A phenylalanine on a helix of General stress protein 26, from the Terrabacteria group, offers its aromatic ring to a site that also takes in strands and loops. This protein is the target for a 64-residue, three-helix minibinder.

Target sequence: MPEASTVDDPSESVGLLTEKTKDVRFAMMTTIGADGEPHCRPMATTDVGPDGVLWFFTSTDSQKARDVAANPNVGLGYADPGDNLWVSVTGTAELVRDRAKVQELWSAPLKAFFPDGPEDPEVALLRVTPTKGEVWDGPSSAVGRAVAFARTLASGAQTPPGDDVKLEFPGR

Starting binder: SDEDDELMIEFLRVLIRLRKARENGDSEERIAEIKAELNRVLDRMEARGLADKIMDLIALMGII

Folding the sequences together gives this model.
Amino acid sequence: MPEASTVDDPSESVGLLTEKTKDVRFAMMTTIGADGEPHCRPMATTDVGPDGVLWFFTSTDSQKARDVAANPNVGLGYADPGDNLWVSVTGTAELVRDRAKVQELWSAPLKAFFPDGPEDPEVALLRVTPTKGEVWDGPSSAVGRAVAFARTLASGAQTPPGDDVKLEFPGR
Amino acid sequence: SDEDDELMIEFLRVLIRLRKARENGDSEERIAEIKAELNRVLDRMEARGLADKIMDLIALMGII
């Protein structure tokens, strides 16, 4: 198995996380209920701030909002099997009602969930601050996988076809 | 455009109604009516070139 490398510069960790997730439509977000039971649902990442903070719209009357109030620890899983890309994010979530931020991120389809618009009393954001991440990034095509296999045969040594990169956010 | 925005909102509203109908245990007849409405909205989205937005919109269902 390839040995994971580690990125421990916060700026580099933010850059890699942003680059690897920007084109993945959604993450599976895991929250922890008051009873310790994990709950998981697809979430569209609305924005990634320059500090790597991830923003998601949520109804204040949702299971995830209740879970976060009881336990701020969350996980995000991004997967793009076609590009052989998987990303794991561990972080802490905060329910945020900042109206300026809601307005900044607002888009028209959200009216389906929040009929009164960005001032709707049920609109909120989840702000997720990453504390750890991991990126698995390998060959994205049959040709790339075949080349990686052939390289193993030619060298007589195991050459891993992809990267396993741990992302650290010191001071978080 | 405003017309595209309105159609995308309509699509999400139909999805929300379908989820609630299933959660509430509504009749098979009621659920079939909502699915028929969903199919008509999908036809209109396709006709306007919005098919590529469908997965992005579905991902927003995690809001609730």

None of these binders has been made or assayed, so all structures and binding effects are predictions.

That ring, the target's Phe113, meets the binder's first and third helices. The third also reaches the target's strands and its loop residue Arg25. Each mutant is made from the best binder so far, called the parent, and replaces it only by coming out ahead.

Q: What does E29Q+D56Y+I64Q do?

A: The prediction is essentially unchanged, so the parent stays. Binder Tyr56 trades a salt bridge with target Arg25 for packing against that arginine and target Ala44, possibly an even exchange. The binder's terminal Gln64 still touches target Phe113, while its position 29 lies outside the interface.

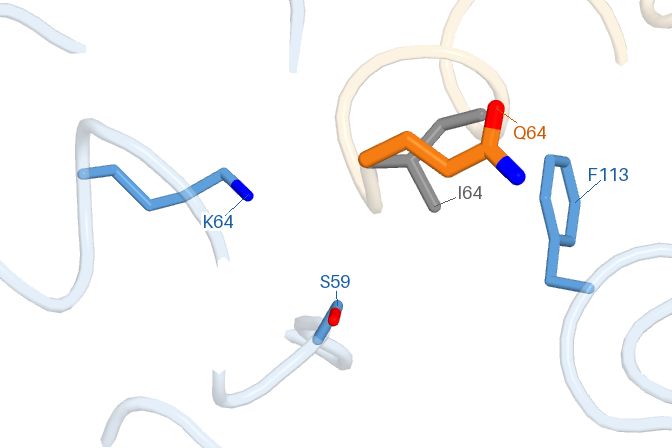
I64Q is shown with the old side chain gray, the new one orange, and target Ser59, Lys64 and Phe113 blue. Here and below, any dashes link polar atoms that lie close in one sampled model; a bond that most other predictions lack is treated as absent in the text.

Q: How does I16W+D56Y+A59G+I63N fare?

A: It comes out behind in the prediction. Binder Ile63 nestles among target Phe57, Thr58, Phe113 and Phe114, whereas asparagine shifts toward target Met43 and Ala44, making hydrogen bonds that probably cannot repay the lost hydrophobic burial. Binder Gly59 only grazes the strands, and Trp16 loses target Ala112.

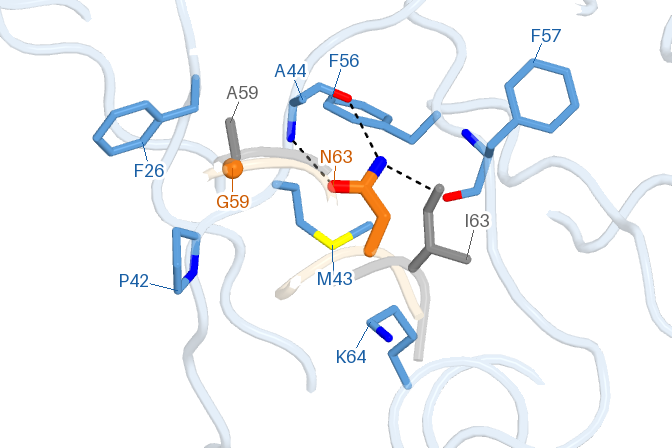
I63N and A59G are shown with target residues including Phe26, Met43, Ala44 and Phe57.

Q: What about D56H+M61V?

A: The pair is expected to hurt badly, and no reliable binding arrangement emerges. Histidine may forfeit the salt bridge to target Arg25, and valine may fall short of target Phe113, which methionine reaches.

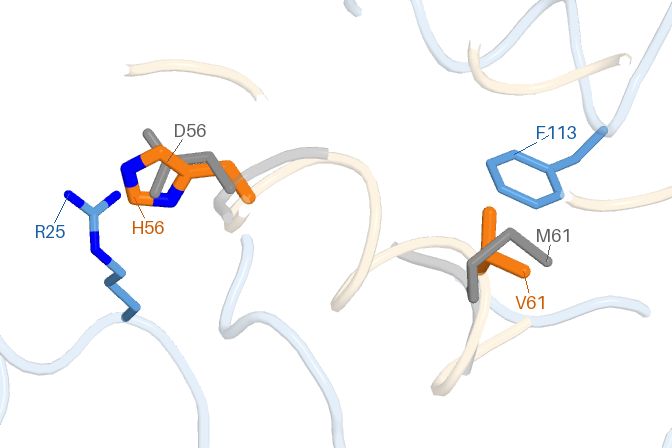
D56H and M61V are laid onto the parent's pose beside target Arg25 and Phe113.

Q: What follows from D5N+D56G+L60Y?

A: The modelled interface deteriorates. Binder Tyr60 adds packing and a hydrogen bond to target Ser107, and Asn5 keeps target Ala108. However, binder Gly56 gives up the salt bridge to target Arg25 and may loosen the third helix, perhaps outweighing those gains.

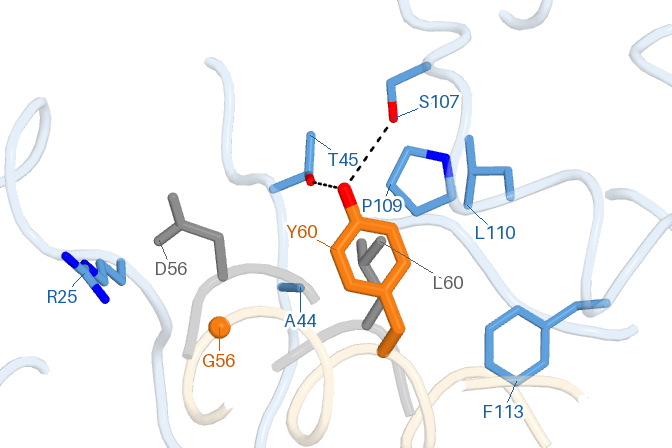
L60Y and D56G appear with target residues including Arg25, Ser107 and Phe113.

Q: How does R13K+L57Y+I63V compare?

A: It falls far behind in the prediction and cannot be placed with confidence. The original side chains touch target Ala112, Pro109 and the phenylalanine cluster, respectively. Valine may underfill that cluster, though any of the mutations could be responsible.

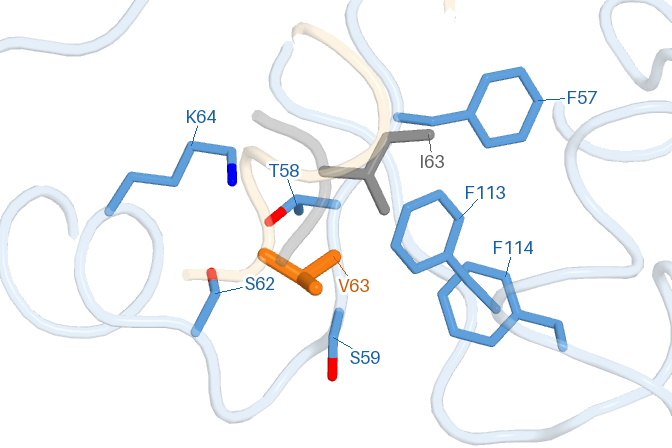
I63V appears with target residues including Phe57, Phe113 and Phe114.

Q: What happens with E29Q+M45F+M55D?

A: This mutant comes out ahead in the prediction and becomes the parent. Binder Met55 rested against target Arg25, while Asp55 merely brushes target Phe26, and neither second-helix mutation makes a lasting contact. Negative charge near the arginine might help, but the contacts do not explain the gain.

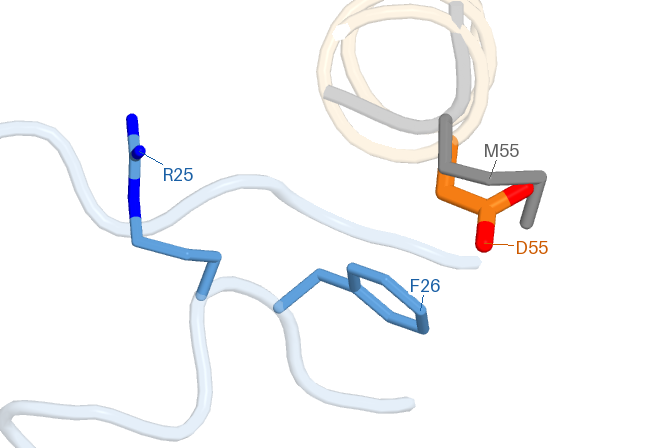
M55D is shown near target Arg25 and Phe26.

Q: What does F11Y+K53E+D56Y+I64Q do?

A: The modelled interface improves, and all four mutations carry forward. Binder Glu53 takes over the salt bridge to target Arg25, while Tyr56 lies against target Arg25 and Ala44. Binder Tyr11 stays off the interface and Gln64 keeps target Phe113. Since D56Y and I64Q appeared in a neutral mutant earlier, combining charge pairing with aromatic packing is a plausible, unproven explanation.

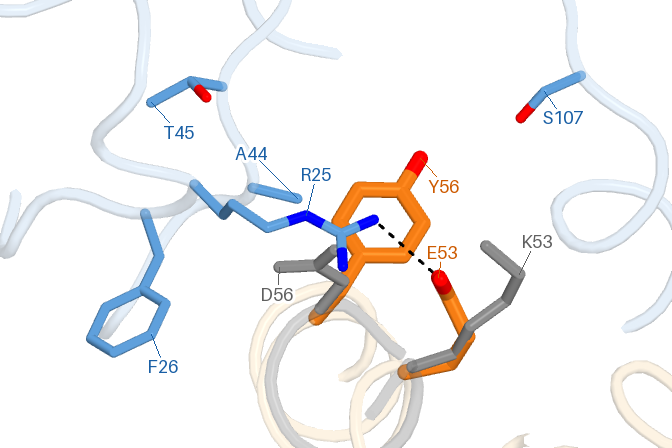
D56Y and K53E appear with target residues including Arg25 and Ala44.

Q: And M8K+L12N+D52H+D55G?

A: These are expected to hurt. Binder Leu12 spans target Pro109, Ala112 and Phe113, but asparagine keeps only the last, suggesting a poor match to this nonpolar patch. Binder Lys8 still meets target Pro109, and the other new residues hardly reach the target.

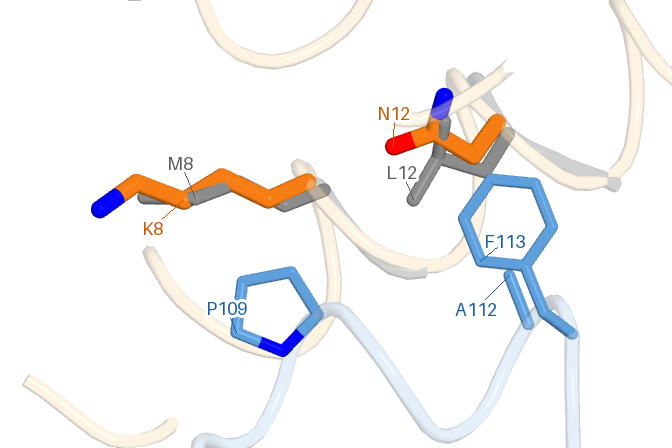
L12N and M8K are shown with target Pro109, Ala112 and Phe113.

Q: How does D52P+D55H+L57K+L60V fare?

A: The modelled interface deteriorates sharply, leaving no trustworthy placement. Binder Leu57 had covered target Pro109, and Leu60 had bridged target Ala44 and Phe113. Charging one and shortening the other probably spoils this packing, and proline may distort the helix.

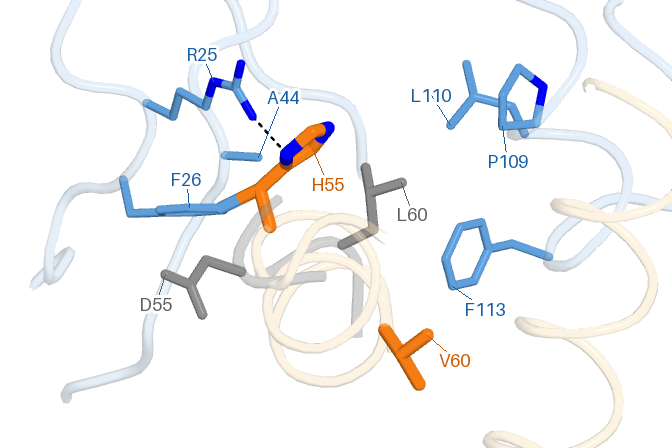
L60V and D55H appear with target residues including Phe26, Ala44 and Phe113.

Q: What comes of R13W+I16M+Y56L+A59E?

A: The prediction puts it far behind, with its position uncertain. Glutamate may force a charge into the space where binder Ala59 meets target Phe26 and Ala44. The other mutations could also disturb packing on target Arg25, Ala112 and Phe113.

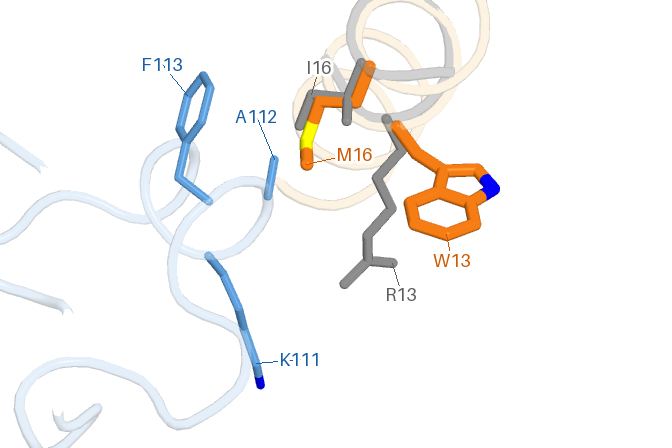
I16M and R13W are laid onto the parent's pose beside target Lys111, Ala112 and Phe113.

Q: What about D5N+L12R+E53V+Y56W?

A: This set is expected to hurt greatly, and it yields no dependable complex. Valine cannot preserve binder Glu53's salt bridge to target Arg25, and arginine at binder position 12 would bring charge to a nonpolar patch. Both are plausible causes.

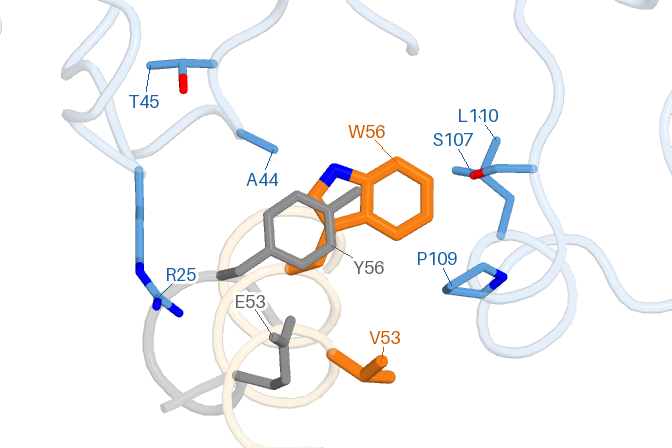
Y56W and E53V appear with target residues including Arg25 and Ala44.

Q: How does R13A+D52G+A59L compare?

A: It comes out far behind in the prediction, despite a new hydrogen bond from binder Gly52's backbone to target Arg25. Binder Leu59 reaches target Pro42, but both it and its neighbor Leu60 lose target Ala44, as though the bulk displaced the helix. Binder Ala13 only skims target Ala112.

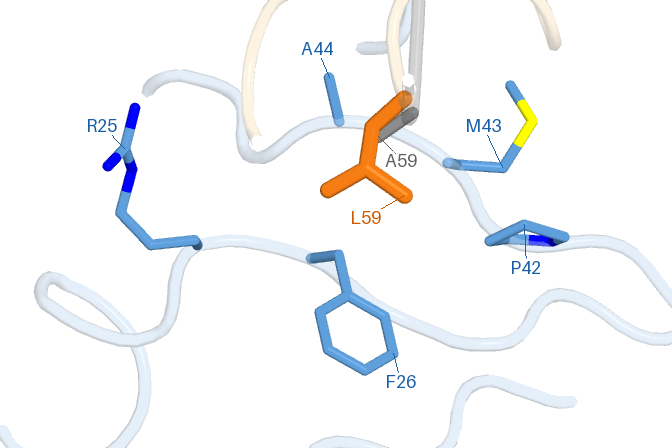
A59L is shown with target residues including Phe26, Pro42 and Ala44.

Q: What does D55H+I63K+Q64E do?

A: The modelled interface deteriorates severely, and new contacts cannot be assigned reliably. A likely difficulty is that charged lysine replaces the isoleucine tucked among the target's phenylalanines.

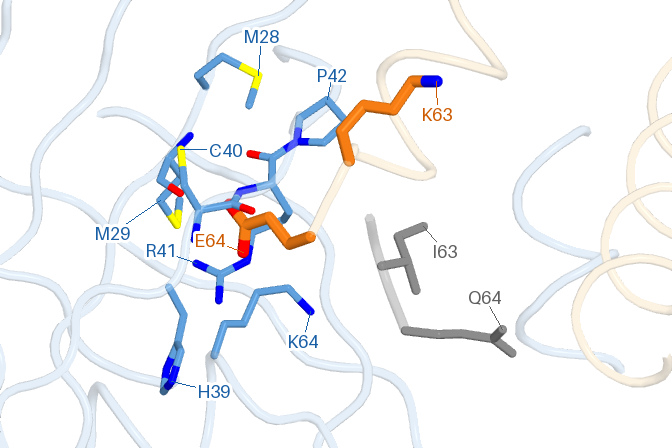
I63K and Q64E are laid onto the parent's pose, with target residues including Arg41, Pro42 and Lys64.

Q: And R13Y+L60Q?

A: The pair lands far behind in the prediction, without a convincing fit. Polar glutamine may poorly replace leucine between target Ala44 and Phe113, although putting tyrosine beside target Ala112 could also contribute.

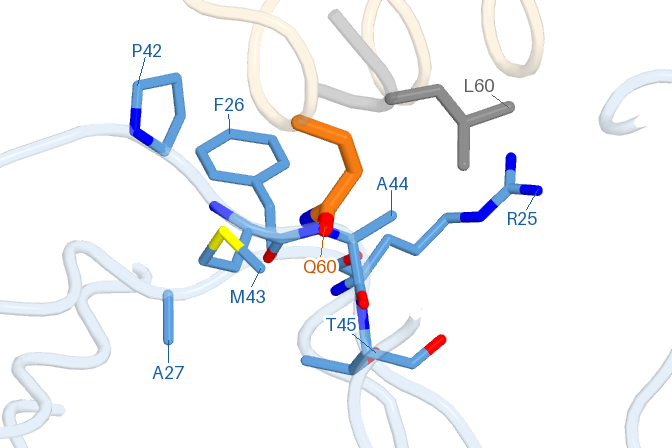
L60Q is laid onto the parent's pose, with target residues including Phe26, Met43 and Ala44.

Q: What happens with M8L+E53D+A59F+I63Q?

A: Together they are expected to hurt substantially, and the binding arrangement is unresolved. Phenylalanine may crowd target Phe26 and Ala44, glutamine makes a hydrophobic anchor polar, and the shorter aspartate may struggle to reach target Arg25.

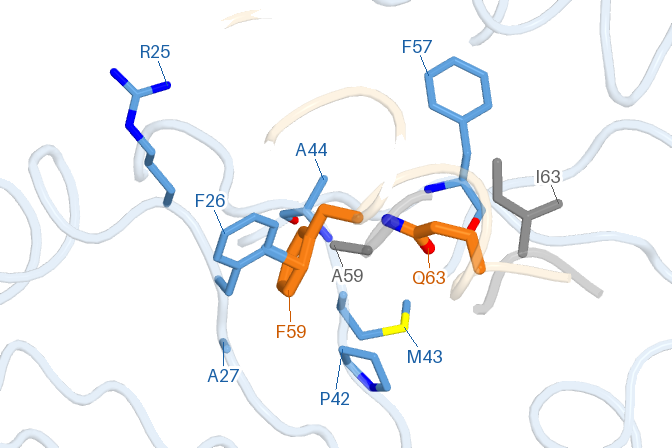
I63Q and A59F appear with target residues including Phe26, Ala44 and Phe57.

Q: How does D5W+L60H+Q64W fare?

A: It trails far behind in the prediction, with no secure placement. Histidine may weaken the packing that binder Leu60 supplied, while the tryptophans could be too bulky beside target Ala108 and Phe113.

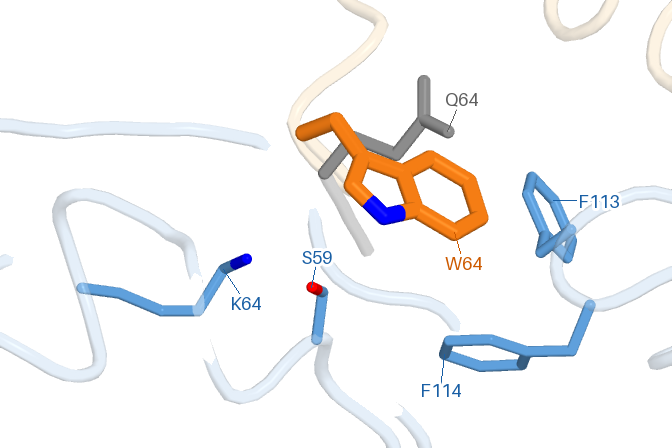
Q64W is shown with target Ser59, Lys64, Phe113 and Phe114.

Q: What follows from N39D+A51S?

A: The pair is expected to help and is carried forward. These positions, in the binder's second and third helices, make no persistent target contact before or after, so the contacts leave the gain unexplained.

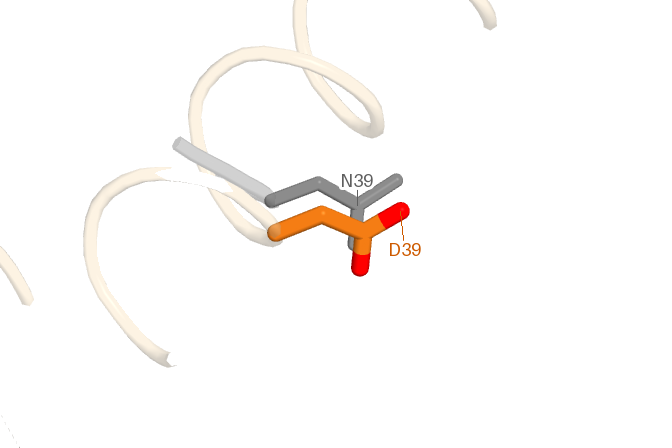
N39D is shown with no target residue near enough to draw.

Q: What does D2E+M8Q+I16K do?

A: It comes out level in the prediction, and the parent stays. Binder Lys16 still lies against target Phe113 and exchanges packing on target Ala112 for a hydrogen bond to its backbone. Binder Gln8 keeps target Pro109, while Glu2 is off the interface. Long polar side chains can apparently supply enough packing here.

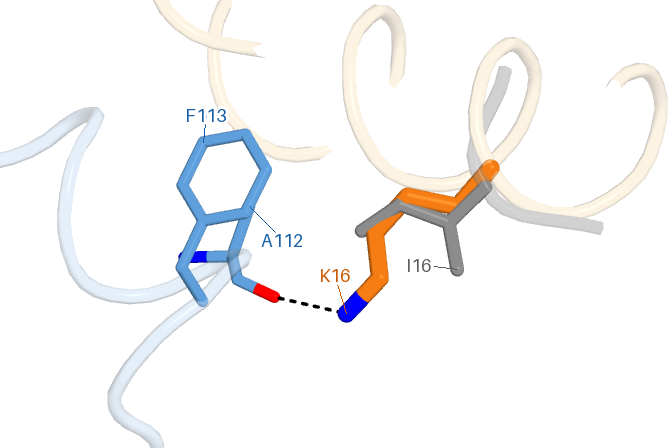
I16K is shown with target Ala112 and Phe113.

The best design carries F11Y+E29Q+N39D+M45F+A51S+K53E+M55D+D56Y+I64Q. It comes out far ahead of the start in the prediction, with a confidently modelled interface.

Final binder: SDEDDELMIEYLRVLIRLRKARENGDSEQRIAEIKAELDRVLDRFEARGLSDEIDYLIALMGIQ

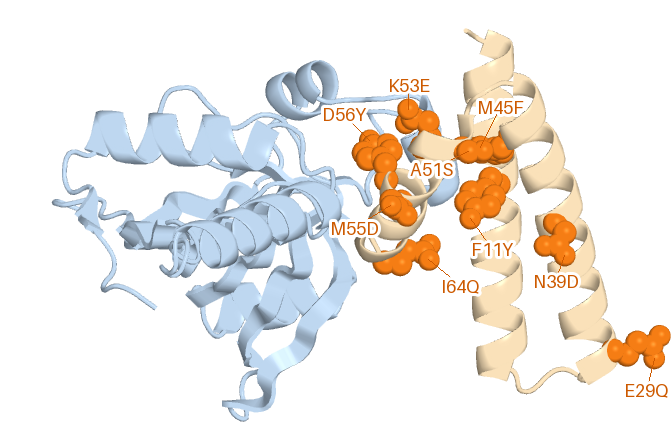
The final complex shows the target in pale blue and the binder in pale orange, with side chains that differ from the start as orange spheres.

Because mutations came in groups, the preferences at each position are inferences. The predictions favor a hydrophobic binder face around target Pro109 and Phe113, built from the binder's Ile9, Leu12, Leu57, Leu60 and Met61. They favor isoleucine at binder position 63, with its side chain among the target's phenylalanines and its backbone hydrogen-bonded to target Ser59 and Lys64. A small alanine at binder position 59 suits target Phe26 and Ala44, while binder Glu53 and Tyr56 offer target Arg25 an opposite charge and an aromatic surface.

Binder positions 8, 16 and 64 tolerate some polar side chains. The predictions discourage polar or charged replacements at binder positions 12, 57, 60 and 63, shortening 60, 61 or 63 to valine, glycine or bulk at 59, and leaving target Arg25 without an acidic partner. Every mutant that replaces binder Arg13 also falls far behind, so keeping it is prudent, although it is not among the final contacts.